An antibody Fv against arsenate reductase

The surface of arsenate reductase (glutaredoxin) covered by this antibody Fv consists of a helix near the N-terminus and the loops around it. Arginines and lysines crowd the loops and the start of the helix, while its later turns present nonpolar and acidic side chains. Nothing here is measured: the structures are predicted, and each effect comes from comparing how the modelled interfaces score.

Target sequence: MIQIYHNSRCGKSRECLAFLEDSGKEYEVVKYLENVPTFEELKSIIEKLGIKPIELVRQKEKVWIENFKNQTMSDDLIIQTMLNNPILIERPIVINGKKAVIARPLENAATII

Starting Fv: VH: EVKLVESGGGLVKLGGSLKLSCAASGFTFSKIMMSWVRQTPEKRLELVAAISDDGSKAYYPDTVKGLFTISRDNAKNTLYLQMSRLKSEDTALYYCTRAPHNSKYDLILAYWGQGTSVTVSS VL: DIVLTQSTSSLSASLGDRVTITCRASQDIDDSLSWYQQRPDGTVKLLIYYEDDLASGVPSRFSGSGSGTDYSLTITNLEQEDIATYFCQQDVEPPDVTFGGGTKLEIK

This is the structural model for those sequences.
């Protein structure tokens, strides 16, 4: 089952949703701003992405710049910070089984679906 | 090559009606959301209507709702804007615009025509 | 309605300059911002969409940046053909769309 972590206000997230819809494959939409993942879920996603937690953070966000920029933070603290401030989570994320990508660019999603 | 050619503009009196056309070529018209955007004499840009690829859904801002009707003929690759009860504030350059490929959830105006001028006079 | 403010209505610069045009939204628009170039002859062209994605055929000396309520278009190595008016546009909750008031760029 393909999942998309989706924010409908984000143009790239909408682009990715349209791509999945046009693919004809079954998928589930996860509105992570309304249904925030658990720590274990987000950590698992980051492991599938193959990145460090800081690489999933939208570091241009005002909340990050004002409150967290220039702090030394453990990976677990970075994950918890995203859970407490879910707008910080980069989107869209496409998950297919053991694989995940950030669909930036959109072509990343095509490689795993 | 994407090509959008507007026509049907002109001088029209207050309260009058006018129907604009946009001939489209260079892409699969029936698969793409289309829009009309106008530019006022003050150079402000405003979306005035948008229509889904199959014509089943249309959007209008409150300023023209009930006055303008967007439509499309997918067999003729033509977009239309029927304007009614025209007011002086409807004087503008009207552009036909096309969404990007695979943009059913976006309103990004990837291609624009040259525009057709509408002048509403008393 | 989401208001987009381009605080500078007119800007003069020299060939080869780096210029930055700003757009401020009345509320967070989550990077759903596009930039358009309108040349003096009225021709309109999409430059940037999704905040920082370059449209097909647009030179790399154009770039977009920003987040939240504050966005910018940057033009480096300014050329004569860049004389135009630049508009920002948001579509954070389609089909609701608004445009900035435009910034006219002139070569001095």
């Amino acid at each position: 089952m393909i999942q998309i972590y989706h924010n409908s206000r984000c143009g790239k997230s909408r682009e990715c949703l349209a791509f999945l819809e046009d693919s004809g494959k079954e998928y589930e939409v996860v509105k992570y701003l309304e249904n925030v993942p658990t720590f274990e879920e987000l950590k698992s996603i980051i492991e599938k992405l193959g990145i460090k937690p800081i690489e999933l953070v939208r570091q241009k966000e005002k909340v990050w710049i004002e409150n967290f920029k220039n702090q030394t933070m453990s990976d677990d603290l970075i994950i918890q910070t995203m859970l407490n401030n879910p707008i910080l989570i980069e989107r869209p994320i496409v998950i297919n089984g053991k694989k995940a990508v950030i669909a930036r660019p959109l072509e990343n999603a095509a490689t795993i679906i | 090559e994407v090509k959008l050619v507007e026509s049907g503009g002109g001088l029209v009196k207050l309260g009058g009606s006018l129907k604009l056309s946009c001939a489209a070529s260079g892409f699969t018209f029936s698969k793409i959301m289309m829009s009309w955007v106008r530019q006022t004499p003050e150079k402000r840009l405003e979306l005035v209507a948008a229509i889904s690829d199959d014509g089943s859904k249309a959007y209008y801002p409150d300023t023209v709702k009930g006055l303008f009707t967007i439509s499309r003929d997918n067999a003729k690759n033509t977009l239309y804007l029927q304007m009614s009860r025209l007011k002086s504030e409807d004087t503008a350059l009207y552009y036909c615009t096309r969404a990007p490929h695979n943009s059913k959830y976006d309103l990004i105006l990837a291609y624009w025509g040259q525009g057709t001028s509408v002048t509403v006079s008393s | 309605d989401i208001v987009l403010t381009q605080s500078t209505s007119s800007l003069s610069a020299s060939l080869g300059d780096r210029v930055t045009i700003t757009c401020r939204a009345s509320q967070d628009i989550d990077d759903s911002l596009s930039w358009y170039q309108q040349r003096p002859d009225g021709t309109v062209k999409l430059l940037i969409y999704y905040e920082d994605d370059l449209a097909s055929g647009v030179p790399s000396r154009f770039s977009g940046s920003g987040s939240g309520t504050d966005y910018s278009l940057t033009i480096t190595n300014l050329e004569q053909e860049d004389i135009a008016t630049y508009f920002c546009q948001q579509d954070v909750e389609p089909p609701d769309v608004t445009f900035g008031g435009g910034t006219k760029l002139e070569i001095k």

Binder residues are marked HC for the heavy chain or LC for the light chain, and unmarked residues belong to the target. Numbering is sequential along each chain and follows no antibody scheme. Each trial is made on the baseline, the best design so far, and compared with it.

The first trial, LC D31->W, scores far below the baseline. The aspartate, in CDR-L1, forms salt bridges with target R58 and R91. With tryptophan the Fv cannot be placed reliably, so its new contacts are unknown. A bulky neutral ring is probably a poor substitute for a carboxylate serving two arginines, and the aspartate stays.

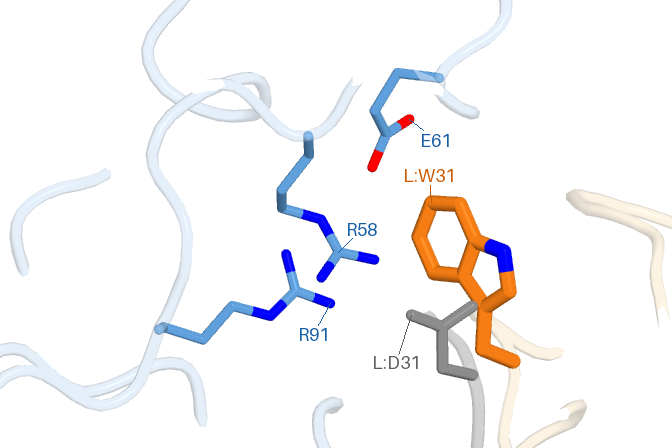
Close-up of LC D31->W with target R58, E61 and R91, showing the old side chain in gray, the new one in orange and target residues in blue. Here and below, any dashes link polar atoms that lie close in one sampled model; the text goes by what most predictions agree on, which may be fewer bonds.

HC H101->K, in CDR-H3, scores about level with the baseline. Neither histidine nor lysine keeps a steady contact with the target, so the added charge has no evident partner. The mutation is not kept.

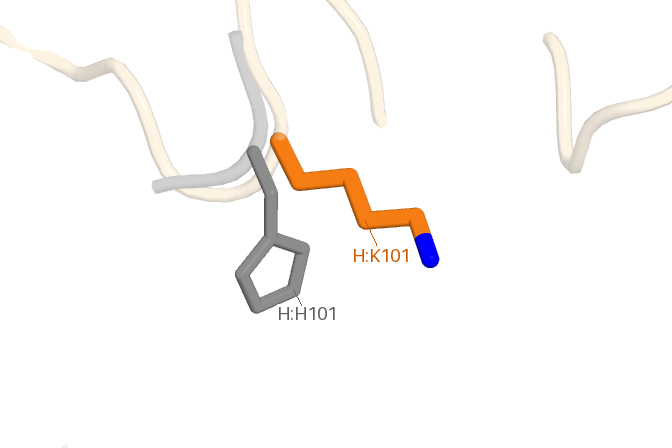
Close-up of HC H101->K, with no target residue near enough to be drawn.

With LC D53->N, the design scores below the baseline. The salt bridge from this CDR-L2 position to target K12 becomes a hydrogen bond, while HC D106 gains packing against R14. Asparagine keeps the shape of aspartate but not its charge, which suggests that K12 prefers to have an acidic partner nearby. The aspartate is retained.

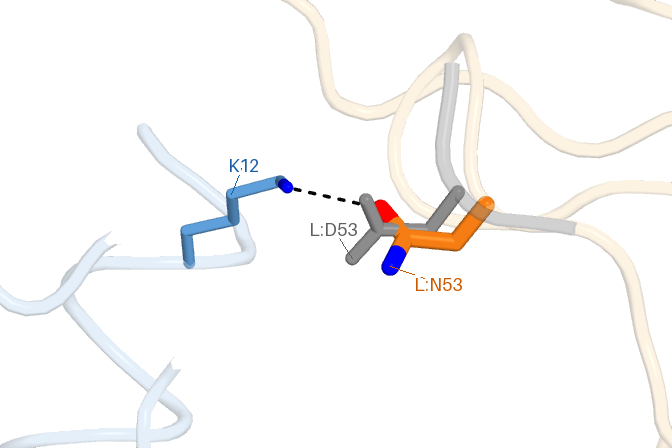
Close-up of LC D53->N beside target K12.

LC Y50->W, in the same loop, also scores below the baseline. Both rings lie against target G11, K12 and E15, but with tryptophan, R14 loses its backbone hydrogen bond with HC Y105 and its hydrogen bond with LC S32. The larger ring may shift how the neighbouring loops sit around that arginine. Tyrosine stays.

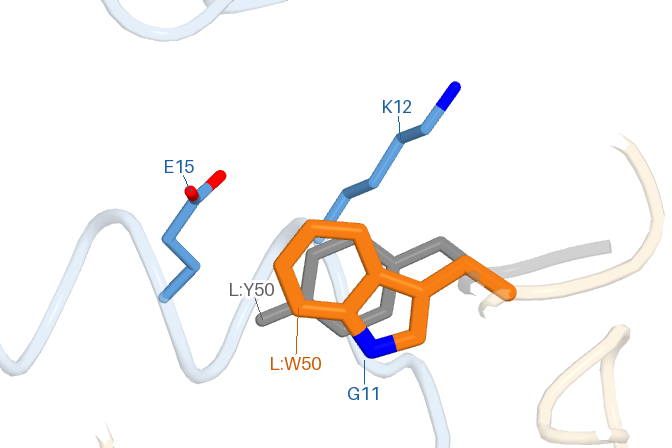
Close-up of LC Y50->W with target G11, K12 and E15.

The double mutation LC S32->H/LC V92->T scores far below the baseline. The serine, in CDR-L1, hydrogen-bonds to the backbone of target R9 and G11 and also to R14. The valine, in CDR-L3, rests against R9 and makes a backbone hydrogen bond with R14. The mutant yields no dependable model of the complex. Histidine may be too large for the serine's niche, or threonine too polar for the valine's, but the trial cannot separate the two. Both are discarded.

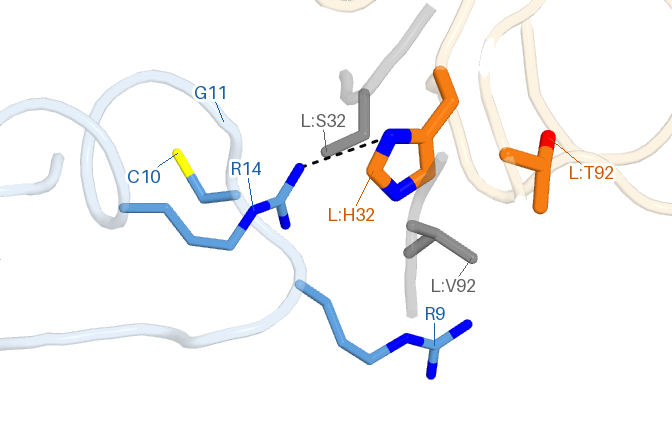
Close-up of LC S32->H/LC V92->T with target R9, C10, G11 and R14.

LC D28->E/LC P94->G leaves the score essentially unchanged. In CDR-L1, glutamate behaves as aspartate does, keeping a backbone hydrogen bond with target R9 and staying close to the like charge of E61. In CDR-L3, glycine gives up the proline's packing against R14, and the backbone hydrogen bonds from LC D91 and LC V92 to R14 disappear. The contacts do not explain why these losses cost so little. Neither mutation is carried forward.

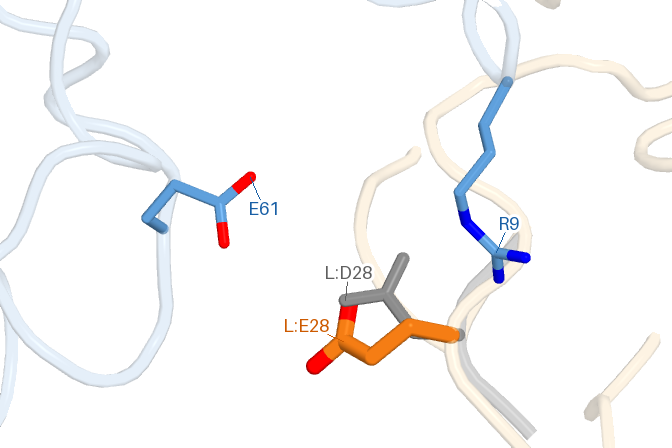
Close-up of LC D28->E with target R9 and E61.

Reversing a CDR-L3 charge with LC E93->R gives a score below the baseline. The glutamate forms a salt bridge with target R9, whereas the arginine sets a positive charge beside it. Repulsion is the likely cost, and new packing of HC D106 against R14 does not make up for it. The glutamate remains.

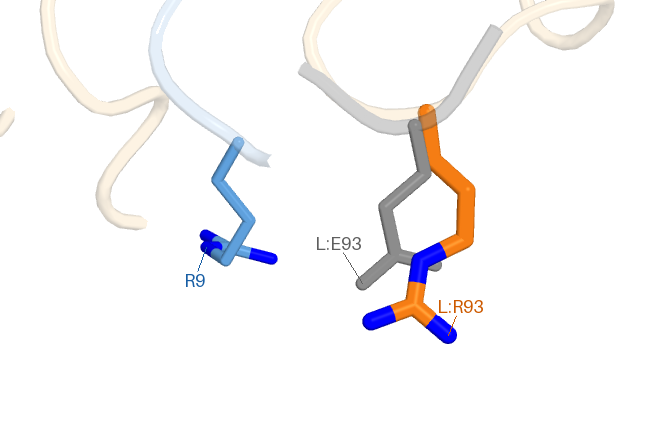
Close-up of LC E93->R beside target R9.

HC N102->S/LC D52->E scores above the baseline. In CDR-H3, the asparagine only grazes target E15 and A18, and the serine grazes E15 alone. In CDR-L2, the aspartate has a marginal contact with K12, while the longer glutamate reaches target R104 and forms a salt bridge. That bridge is a plausible source of the gain, although neither mutation is tested alone. Both enter the baseline.

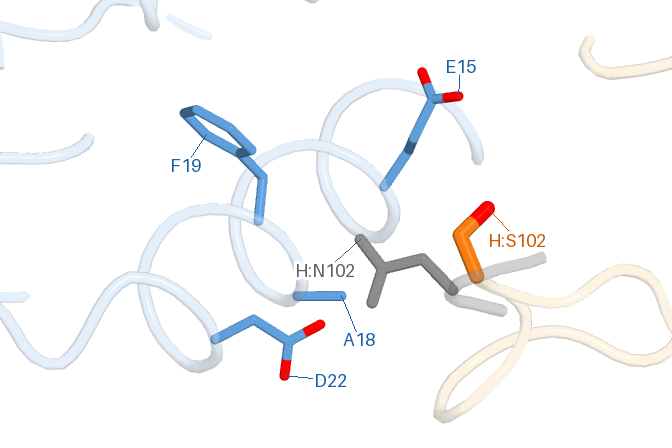
Close-up of HC N102->S with target E15, A18, F19 and D22.

Against this new baseline, LC E51->W scores far below. The CDR-L2 glutamate pairs with target K60, whereas tryptophan merely brushes K12, K60 and R104. The salt bridge from LC E52 to R104 is also lost, as is the backbone hydrogen bond from framework residue LC G66 to K60. The ring appears to remove a charge pair and unsettle its neighbours without finding a surface to lie on. HC Y105 gains packing against E21, but the mutation is dropped.

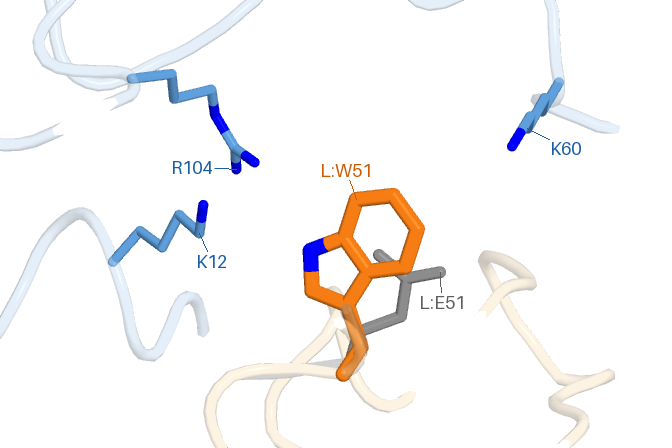
Close-up of LC E51->W with target K12, K60 and R104.

HC D106->N, in CDR-H3, scores above the baseline. The aspartate forms a salt bridge with target R14. The asparagine instead hydrogen-bonds to R14 and to the backbone of G11, and packs against both. An amide can donate a hydrogen bond where a carboxylate cannot, and the charge may be dispensable because R14 has another acidic partner in LC D91. Elsewhere, HC Y105 gains packing against E21 and LC E52 loses its bridge to R104. The asparagine is carried forward.

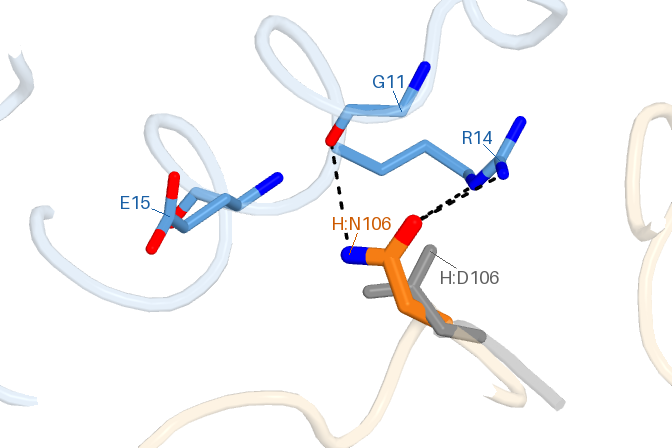
Close-up of HC D106->N with target G11, R14 and E15.

The pair LC D30->E/LC E93->S scores on a par with the baseline. In CDR-L1, the new glutamate keeps the aspartate's packing against target R9 and its backbone hydrogen bond with R91, and adds salt bridges to both and a hydrogen bond to N7. However, the serine gives up the CDR-L3 bridge to R9, and LC D31 loses its bridge to R91. The arginines seem simply to exchange partners, and the baseline stands.

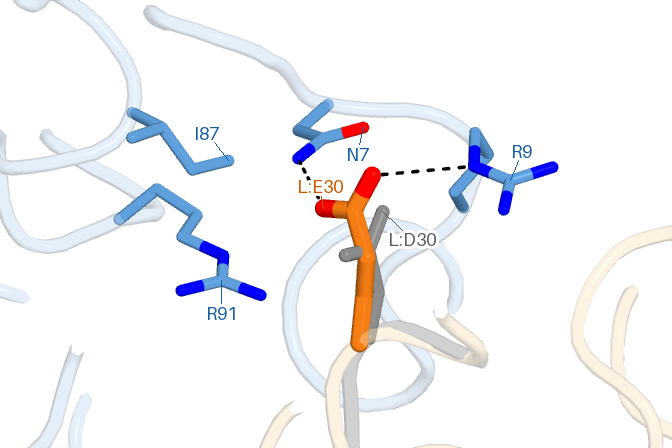
Close-up of LC D30->E with target N7, R9, I87 and R91.

In CDR-H2, HC D53->H makes no appreciable difference to the score. Neither side chain engages the target consistently, which fits a position outside the interface. The mutation is set aside.

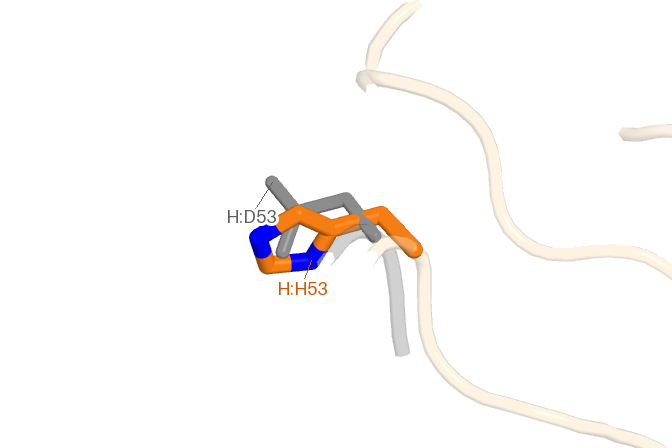
Close-up of HC D53->H, with no target residue close enough to appear.

LC P94->L scores above the baseline. The proline lies against target R14, yet the leucine has no lasting target contact. The gains appear elsewhere: LC Q27 hydrogen-bonds to R9, and in the framework LC S67 packs against K60 and LC D70 forms a salt bridge with K62. Meanwhile, HC N106 loses its packing against G11, and LC E93 its bridge to R9. Leucine may let the light chain settle differently on the target. Removing proline may not be enough by itself, since glycine, tried alongside another mutation, brings no gain. The leucine joins the baseline.

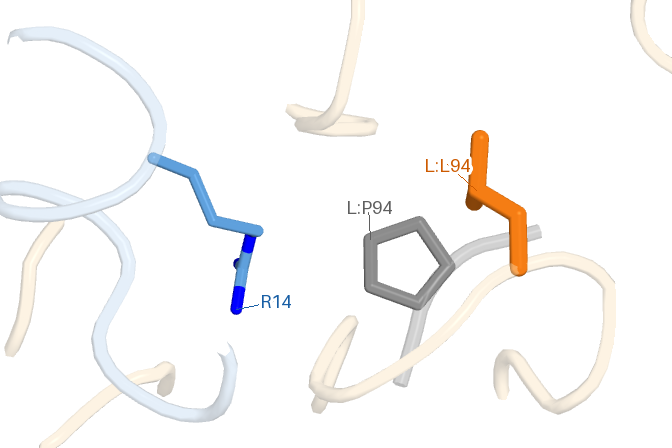
Close-up of LC P94->L with target R14.

LC D53->Q scores about the same as the baseline. Glutamine gives up the salt bridge and hardly reaches target K12, but LC E52 now pairs with that lysine. This may explain the contrast with asparagine at the same position, which is tried before LC E52 is present to take over. The baseline is unchanged.

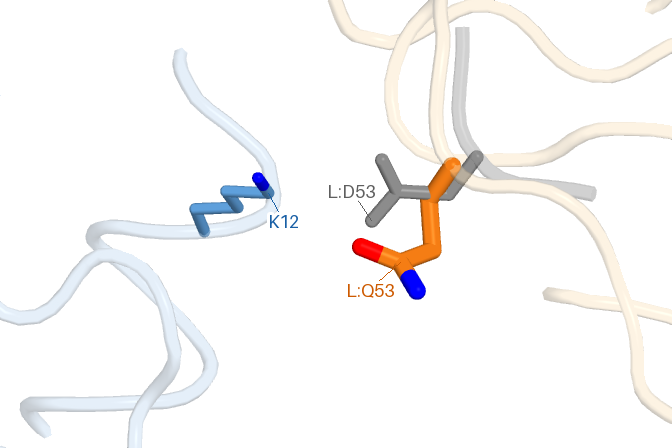
Close-up of LC D53->Q beside target K12.

The best design overall carries HC N102->S/HC D106->N/LC D52->E/LC P94->L. It scores far above the starting Fv, and its interface is predicted with confidence.

Final Fv: VH: EVKLVESGGGLVKLGGSLKLSCAASGFTFSKIMMSWVRQTPEKRLELVAAISDDGSKAYYPDTVKGLFTISRDNAKNTLYLQMSRLKSEDTALYYCTRAPHSSKYNLILAYWGQGTSVTVSS VL: DIVLTQSTSSLSASLGDRVTITCRASQDIDDSLSWYQQRPDGTVKLLIYYEEDLASGVPSRFSGSGSGTDYSLTITNLEQEDIATYFCQQDVELPDVTFGGGTKLEIK

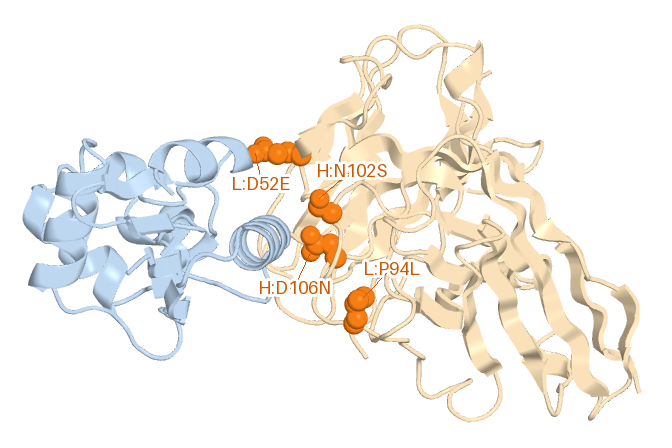
The whole final complex, with the target in pale blue, the binder in pale orange and the side chains that differ from the start as orange spheres.

The predictions favor an acidic light chain facing the target's basic residues. The clearest cases are LC D31, which pairs with R58, K60 and R91 in the final model, and LC E51, which pairs with K60. K12 appears to want a nearby carboxylate, from either LC D53 or LC E52, while LC D30 serves R9 and LC D91 serves R14. Farther along the helix the charges reverse: HC K104 pairs with E21 and D22, and HC Y105 lies across R14, L17, A18 and E21, although neither binder position is tested by mutation.

Around G11 and R14, the predictions favor close fit and hydrogen bonding, with a neutral amide at HC 106, tyrosine at LC 50, and LC S32 and LC V92 left in place. They also favor leucine at LC 94, apparently for an indirect effect, and HC S102 together with LC E52. They disfavor tryptophan at LC 31, LC 50 or LC 51, a positive charge beside R9, and leaving K12 without an acidic partner. The mutations tried at HC 53 and HC 101, which have no steady contact with the target, offer no predicted benefit.